# A nanobody against an archaeal ArsR-type helix-turn-helix protein

A lysine projected from a helix in the middle of the site, with hydrophobic side chains beside it and an acidic stretch of the chain's far end nearby. It belonged to the target, an archaeal HTH arsR-type domain-containing protein, and the binder was a 118-residue nanobody. All structures and binding effects described here were computed predictions, and none was measured.

Target sequence: MRNDMGMSLGKADKIILKLLTMSERALSTYEIAKKLNLSWATANVHCYKLMSLGAISGRNEEVKIGMRRIVWTLTDAEMQKEKEDVSL

Starting nanobody: QVQLQESGGGLVQPGGSLRLSCIASGRPISKMDDGWFRQVPGKERTFVSGIDRDSTNTYYVNSVKGRFTISRDRAKNTVYLQMNSLKPEDTAVYYCAARDLLIGKLYWGQGTQVTVSS

Co-folded model of the target and the binder:
Amino acid sequence: MRNDMGMSLGKADKIILKLLTMSERALSTYEIAKKLNLSWATANVHCYKLMSLGAISGRNEEVKIGMRRIVWTLTDAEMQKEKEDVSL
Amino acid sequence: QVQLQESGGGLVQPGGSLRLSCIASGRPISKMDDGWFRQVPGKERTFVSGIDRDSTNTYYVNSVKGRFTISRDRAKNTVYLQMNSLKPEDTAVYYCAARDLLIGKLYWGQGTQVTVSS
Repeated sequence: MRNDMGMSLGKADKIILKLLTMSERALSTYEIAKKLNLSWATANVHCYKLMSLGAISGRNEEVKIGMRRIVWTLTDAEMQKEKEDVSL
Repeated sequence: QVQLQESGGGLVQPGGSLRLSCIASGRPISKMDDGWFRQVPGKERTFVSGIDRDSTNTYYVNSVKGRFTISRDRAKNTVYLQMNSLKPEDTAVYYCAARDLLIGKLYWGQGTQVTVSS
């Protein structure tokens, strides 16, 4: 059996990716959870899984002095995969 | 330029059905990812349903799964949202969204009101 190091995307992974493709800005874990009616913990686990697979990236964002959150966007590689079909 | 125009909203009783339509112009829907969002006044716009450009995958938030169905008619360049078993909590303005995959740009319609009330 081939060792599948890359991709076993479940339903929550796929819907998070779809939400991010339909968003004009980075979204925090909280925003993702709220927009998808997921628990924060579920959103967090799946965002880190997606980051480890190279589909999304996170950056820290300061919302108030001393208060930071991570916000998520699609990676350039993931965005490029979406663009490839247009050129065919 | 992509333009999206929603229709099919209205007033309906709980348990009823509506079909929303979103006609796209300026680009074939086969070249775009499409989705529906909804917004209640005073709250953020939330995702409802999406469909991939080749129609192979559909996506639903848990609160609508089993009741709503997203679909497309490529000949009419139209995306649909069939909404069955409607509940008062489905009351919102529904927005069609499309992502132009060539340039990555996101387009929105103007919205259509759905009100579920006795």

Numbering runs sequentially along each chain, without an antibody scheme. The lysine was target Lys18, which formed salt bridges with binder Asp33 and Asp52. The nanobody's framework covered target Ile15, Leu19, Met22 and Leu36, while CDR2 and CDR3 reached toward target Glu82, Asp85 and Val86. Each variant was compared with the parent sequence, meaning the best design up to that point. All substitutions were in the binder.

## The loops around Met22 and Asp85

The first variant combined Arg53 to Ala with Arg99 to Asn, and was expected to hurt binding badly. In CDR2, Arg53 had formed a salt bridge with target Asp85. In CDR3, Arg99 had hydrogen-bonded to the backbone of target Thr21 and rested on Met22. Neither short, neutral replacement offered the same reach or charge, and no reliable pose emerged, though the blame could not be divided between them.

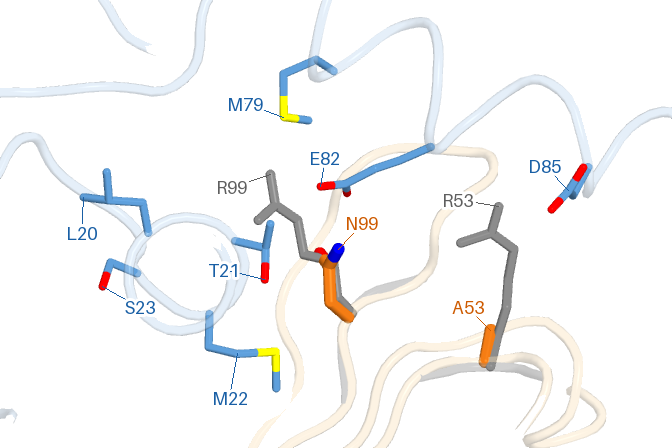
Arg99 to Asn and Arg53 to Ala, overlaid on the parent pose near target Thr21, Met22 and Asp85, with old side chains gray, new ones orange and target residues blue. Each close-up shows one of several predicted models, with close polar atoms joined by dashes; only those that persist from model to model count as bonds in the text.

For Lys31 to Glu, Arg53 to Lys and Asp54 to Ser together, the predicted effect was positive. Lys53 lay against target Asp85 in place of the arginine's salt bridge. Position 31, in CDR1, lost its faint touch on target Val86 and Leu88, and position 54 had no lasting contact before or after. Removing Asp54 may have suited this acidic neighborhood, but the contacts gave no clear explanation. All three substitutions entered the parent sequence.

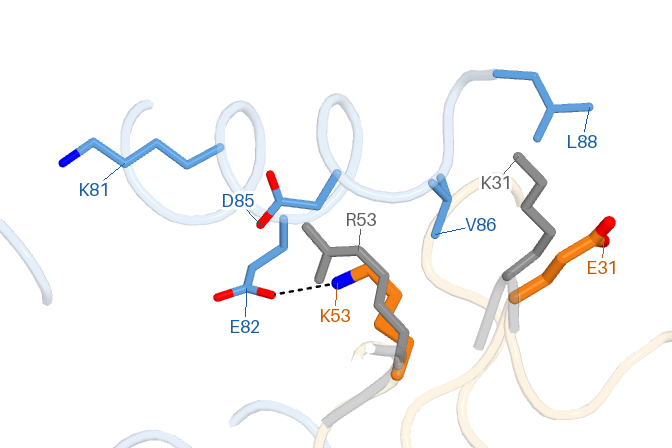
Arg53 to Lys and Lys31 to Glu, with target Glu82, Asp85, Val86 and Leu88.

Leu106 to Asn had a strongly negative predicted effect. This CDR3 leucine had lain against target Met22 and Glu24, and with asparagine the complex could not be placed with confidence. As the only change, it suggested that Met22 needed a nonpolar partner here, which a small amide could not supply.

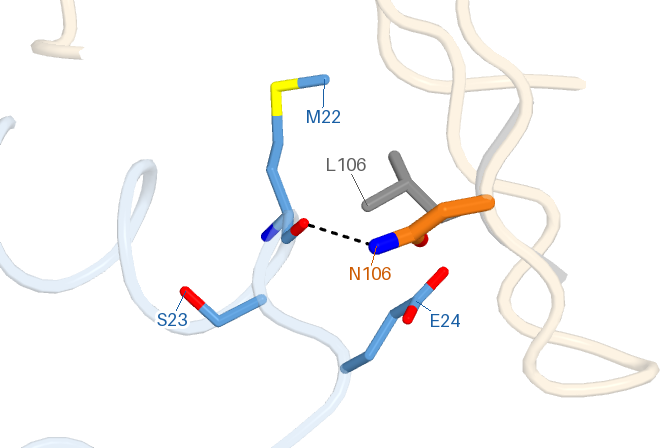
Leu106 to Asn beside target Met22, Ser23 and Glu24.

Arg99 to Gln, Leu102 to Arg and Leu106 to Gln, all in CDR3, were together expected to hurt. The nanobody adopted a different pose. Gln99 left target Thr21 and Met22 for Tyr30 and Trp40, while Gln106 only grazed Trp40 and Met67 to Arg69. Position 102 lost its marginal contact with target Lys83. Replacing both CDR3 partners of Met22 may have released the original arrangement.

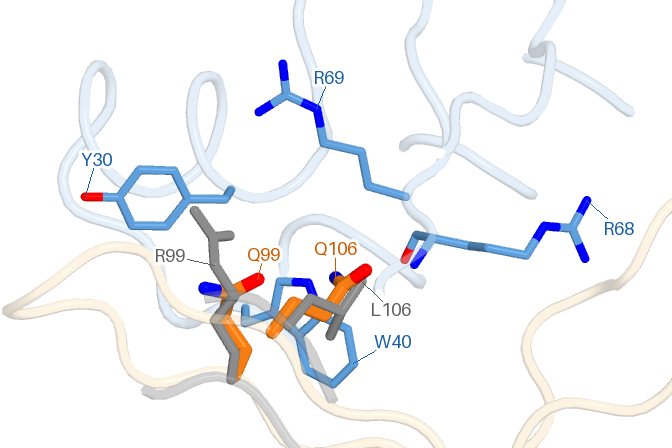
Arg99 to Gln and Leu106 to Gln near target Tyr30, Trp40, Arg68 and Arg69, with the old binder overlaid on the variant's pose.

## The helix carrying Lys18

Pairing Gly50 to Ser with Tyr59 to Val in CDR2 was expected to hurt severely. Tyr59 had spread across target Lys14, Ile15 and Lys18, whereas Gly50 just brushed Lys18. The variant gave no dependable pose. Valine was probably too short to cover that helix face, although crowding by the new serine was also possible.

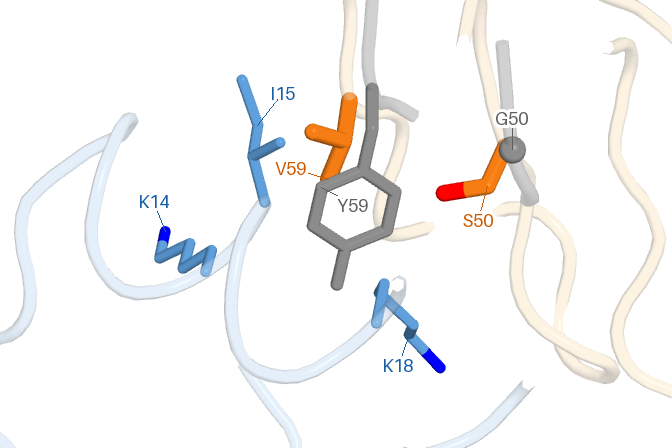
Tyr59 to Val and Gly50 to Ser, with target Lys14, Ile15 and Lys18.

With Tyr59 to Phe alone, the predicted effect was negative. The ring still covered target Lys14, Ile15 and Lys18, and binder Lys53 even gained a hydrogen bond to the Asp85 backbone. The contacts therefore did not explain the loss. The tyrosine hydroxyl may have suited the polar surroundings of the two lysines, but no specific bond showed this.

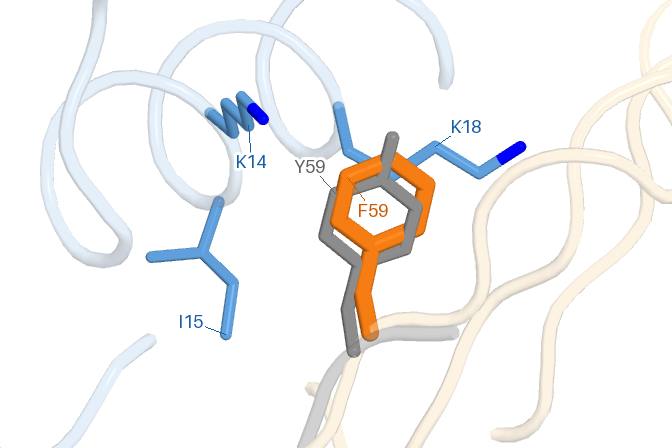
Tyr59 to Phe against target Lys14, Ile15 and Lys18.

Asp52 to Pro with Arg99 to Lys carried a large negative predicted effect, and left the pose uncertain. Proline removed the carboxylate that had paired with target Lys18 and could have distorted CDR2. Lysine kept the charge at position 99 but lacked the broad guanidinium group available for bonding to the target's Thr21 backbone. Either change might have been responsible.

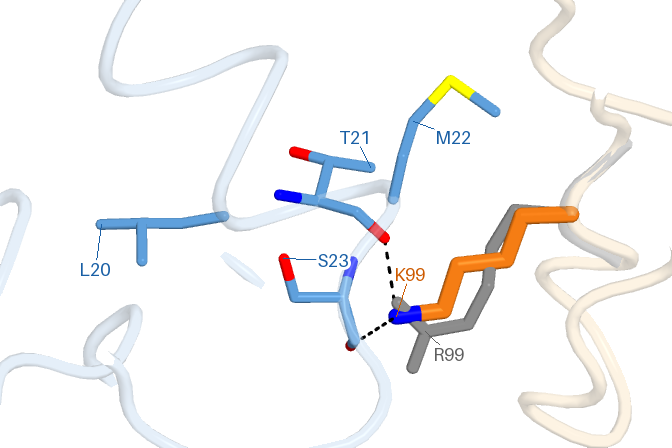
Arg99 to Lys near target Thr21, Met22 and Ser23.

## CDR3 and the helix face across from it

Leu101 to Ile was expected to hurt. The leucine had rested on target Met79 and Glu82, whereas isoleucine met Glu82 and Lys83. The two side chains are equal in size, so shape was the likely cause: branching nearer the backbone apparently traded a hydrophobic methionine contact for a less suitable one.

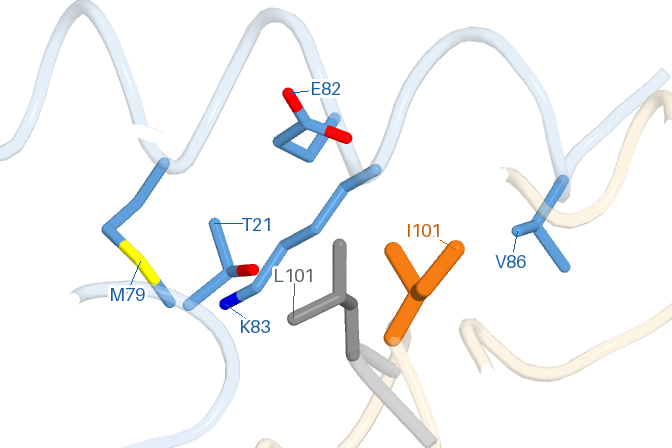
Leu101 to Ile among target Met79, Glu82 and Lys83.

The predicted effect of Leu101 to Val plus Leu106 to Ile was strongly negative. The leucines had covered target Met79 and Glu82, and Met22 and Glu24, respectively. Both replacements were hydrophobic, yet no convincing pose was found. Their beta-branched shapes may have fitted poorly, consistent with the previous result at position 101.

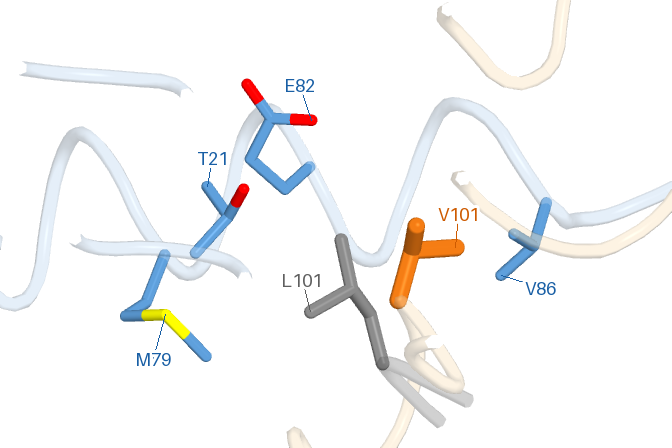
Leu101 to Val, overlaid on the parent pose near target Met79 and Glu82.

Back in CDR2, Tyr59 to Arg was expected to hurt greatly. It exchanged the ring lying over target Lys14, Ile15 and Lys18 for a flexible, positively charged chain, and the nanobody had no reliable placement. Repulsion from the two lysines plausibly compounded the loss of flat packing surface.

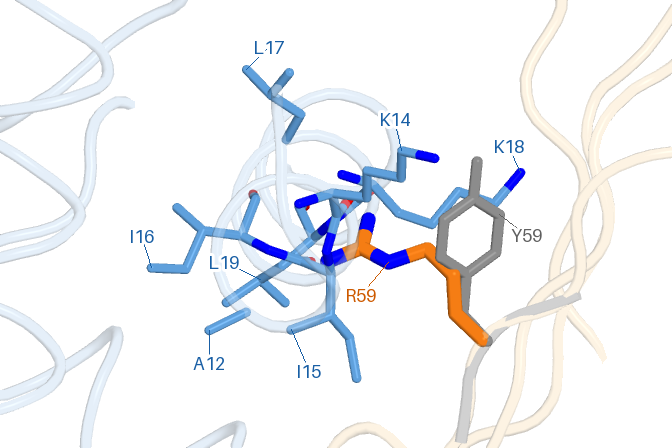
Tyr59 to Arg, overlaid on the parent pose along target Lys14, Ile15 and Lys18.

Combining Tyr59 to Ile, Leu101 to Pro and Leu106 to Ile gave a large negative predicted effect. This variant altered the packing on the target's Lys18 helix, on Met79 and on Met22 all at once, and proline also constrained the CDR3 backbone. With no trustworthy pose, the individual contributions remained unknown.

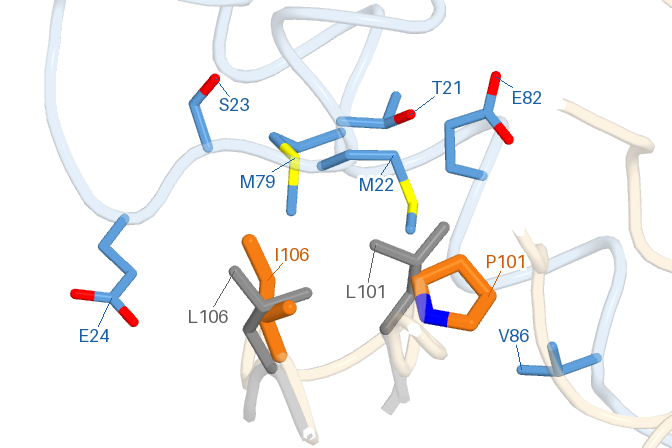
Leu101 to Pro and Leu106 to Ile, overlaid on the parent pose near target Met22, Glu24, Met79 and Glu82.

Leu102 to Gly was expected to help. Leucine had only skimmed target Lys83, and glycine did the same, so little packing was sacrificed. The one new feature, binder Asp52 lying near target Asp85, was a like-charge approach and did not account for the gain. Glycine may have let CDR3 settle more comfortably, and it was kept in the parent sequence.

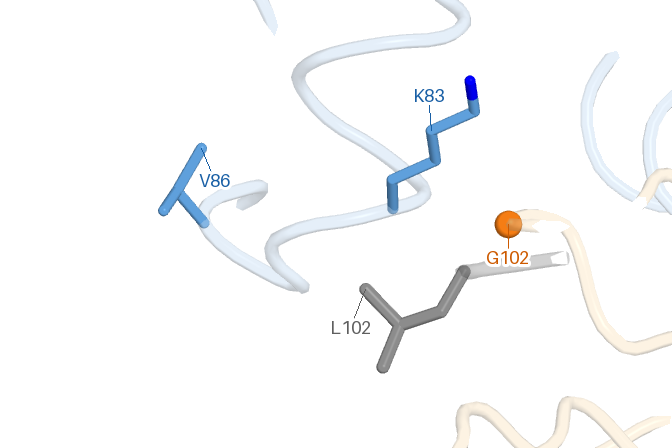
Leu102 to Gly near target Lys83 and Val86.

Gly35 to Thr together with Arg99 to Glu was expected to hurt heavily, and yielded no credible pose. Arg99 had by then been hydrogen-bonding to the backbones of target Thr21 and Ser23 while lying on Met22. Glutamate could not donate such bonds, and it brought negative charge toward target Glu24. Threonine also added bulk where Gly35, in CDR1, had narrowly touched Met22.

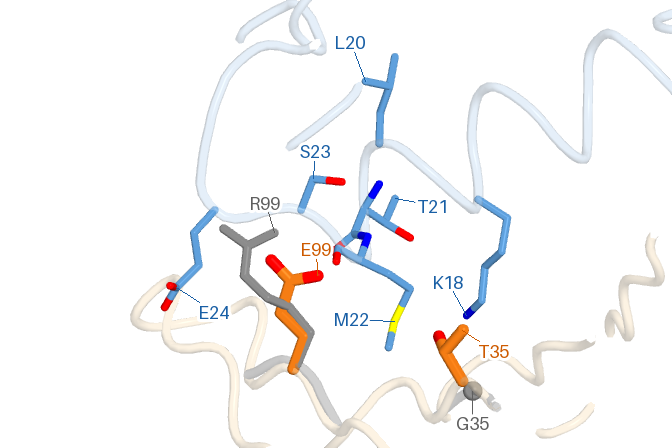
Arg99 to Glu and Gly35 to Thr, overlaid on the parent pose around target Thr21, Met22, Ser23 and Glu24.

## Between Lys18 and the acidic end of the chain

For Ile51 to Val with Asp52 to Asn, the predicted effect was positive. Position 51 kept its backbone hydrogen bond to target Lys18. Asp52 had paired with that lysine but also sat close to target Glu82 and Asp85, whereas neutral Asn52 hydrogen-bonded to Asp85. Relief of repulsion plausibly outweighed the lost salt bridge, even though binder Asp33 now approached Asp85. The valine's share was not isolated, and both substitutions joined the parent sequence.

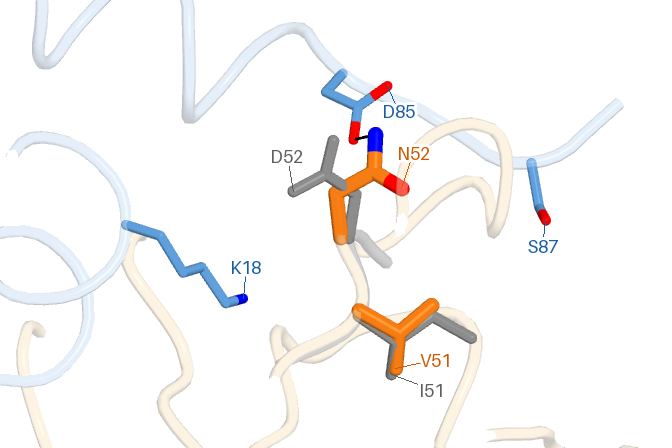
Asp52 to Asn and Ile51 to Val, with target Lys18, Asp85 and Ser87.

Val51 to Arg and Gly104 to Arg were jointly expected to hurt a great deal. Arg51 retained the backbone bond to target Lys18, and Arg104, like the glycine, hardly reached Glu24. Binder Asn52 gained a hydrogen bond to Lys18 and Arg99 packed against Thr21, but Lys53 lost its packing and backbone bond with Asp85. The added bulk or charge may have shifted CDR2 away from the target's acidic loop.

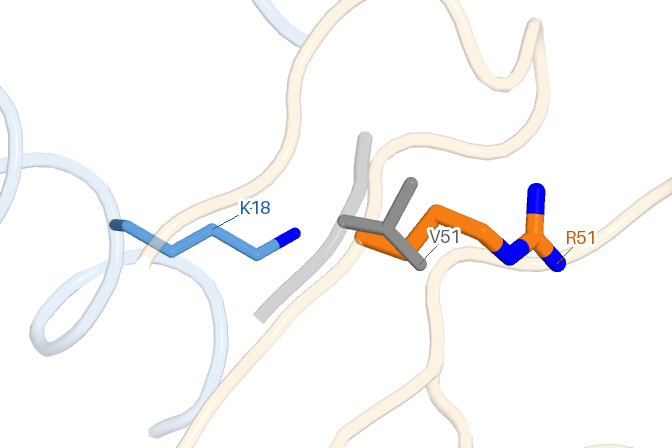
Val51 to Arg beside target Lys18.

The predicted effect of Asp33 to Tyr, Gly35 to Phe and Arg99 to Ser was severely negative. The variant removed the remaining salt bridge to target Lys18, put a large ring into the space beside Met22, and gave up the arginine that reached the Thr21 and Ser23 backbones. Any of these could have explained why no firm pose was obtained.

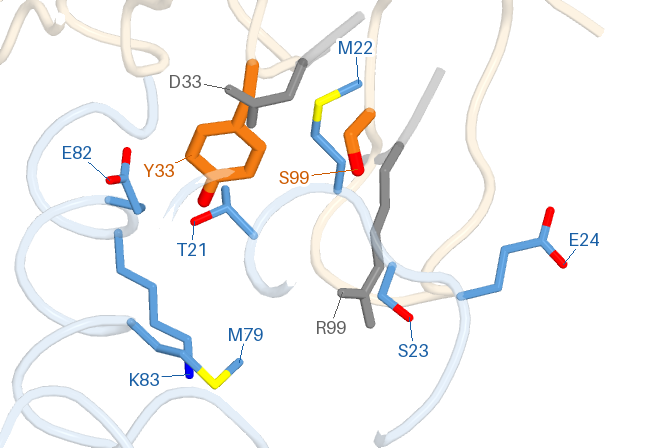
Arg99 to Ser and Asp33 to Tyr, with target Thr21, Met22, Ser23 and Glu82.

Tyr59 to Met was expected to hurt substantially. The tyrosine in this parent lay on target Lys14 and Lys18, and methionine touched both as well as Ile15. Elsewhere, binder Leu101 gained contact with Lys83, while Lys53 lost its backbone bond to Asp85. These small shifts hardly explained so large a drop, though a flexible chain may have steadied the interface less well than a ring.

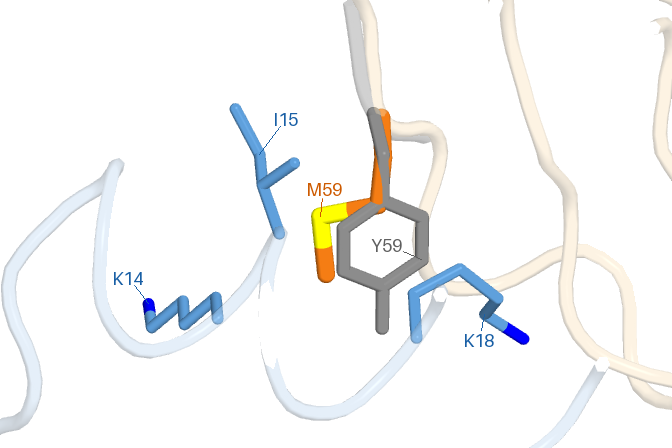
Tyr59 to Met over target Lys14, Ile15 and Lys18.

Asn52 to Asp with Lys53 to Ala had a strongly negative predicted effect. Asp52 recovered the salt bridge to target Lys18 at the cost of the hydrogen bond to Asp85. Lys53 had bonded to the backbones of target Lys83 and Asp85 and lain against Asp85 and Val86, and alanine kept none of this. The backbone bonds from binder Val51 to Lys18 and Ser54 to Asp85 also disappeared. Extra CDR3 packing on target Thr21, Ser23 and Val86 apparently could not offset the loosening of CDR2.

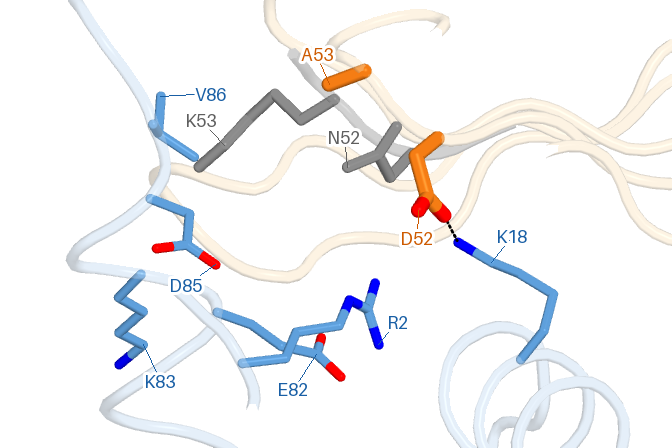
Lys53 to Ala and Asn52 to Asp, with target Lys18, Lys83, Asp85 and Val86.

## The interface as a whole

The best design was the variant that introduced Val51 and Asn52, and it also carried Glu31, Lys53, Ser54 and Gly102 from earlier parents. Its pose was confidently modelled, and its predicted binding was far better than that of the starting nanobody.

Final nanobody: QVQLQESGGGLVQPGGSLRLSCIASGRPISEMDDGWFRQVPGKERTFVSGVNKSSTNTYYVNSVKGRFTISRDRAKNTVYLQMNSLKPEDTAVYYCAARDLGIGKLYWGQGTQVTVSS

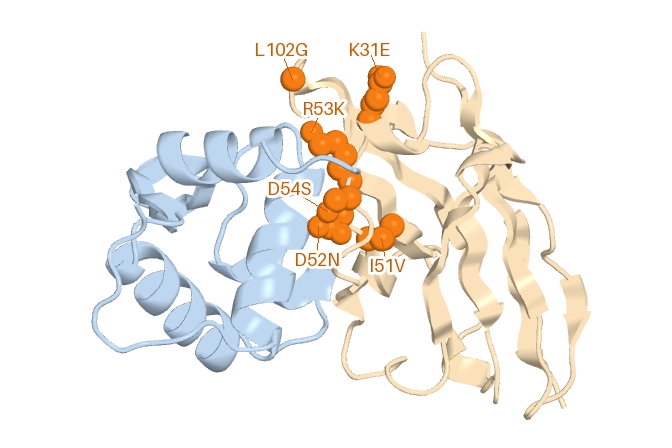
The whole final complex, with the target pale blue, the binder pale orange and side chains differing from the start as orange spheres.

The predictions favored a binder that met target Lys18 with Asp33 and nearby backbone groups, and covered Lys14 and Lys18 with tyrosine at position 59, where even phenylalanine fell short. Framework Phe37, Phe47 and Val61, never varied, supplied the hydrophobic contact with target Ile15, Leu19, Met22 and Leu36. In CDR3, leucine was preferred at 101 against target Met79 and at 106 against Met22, and glycine sufficed at 102. Arginine at 99 reached the Thr21 and Ser23 backbones, and every variant replacing it fared worse, although each carried other changes too.

Toward target Asp85, the predictions favored hydrogen-bond donors over acids: Asn52, Lys53 and Ser54 all bonded to it in the final model. They argued against replacing the Tyr59 ring, putting polar or beta-branched residues in place of the two packing leucines, and making changes that drew CDR2 away from the target's acidic loop.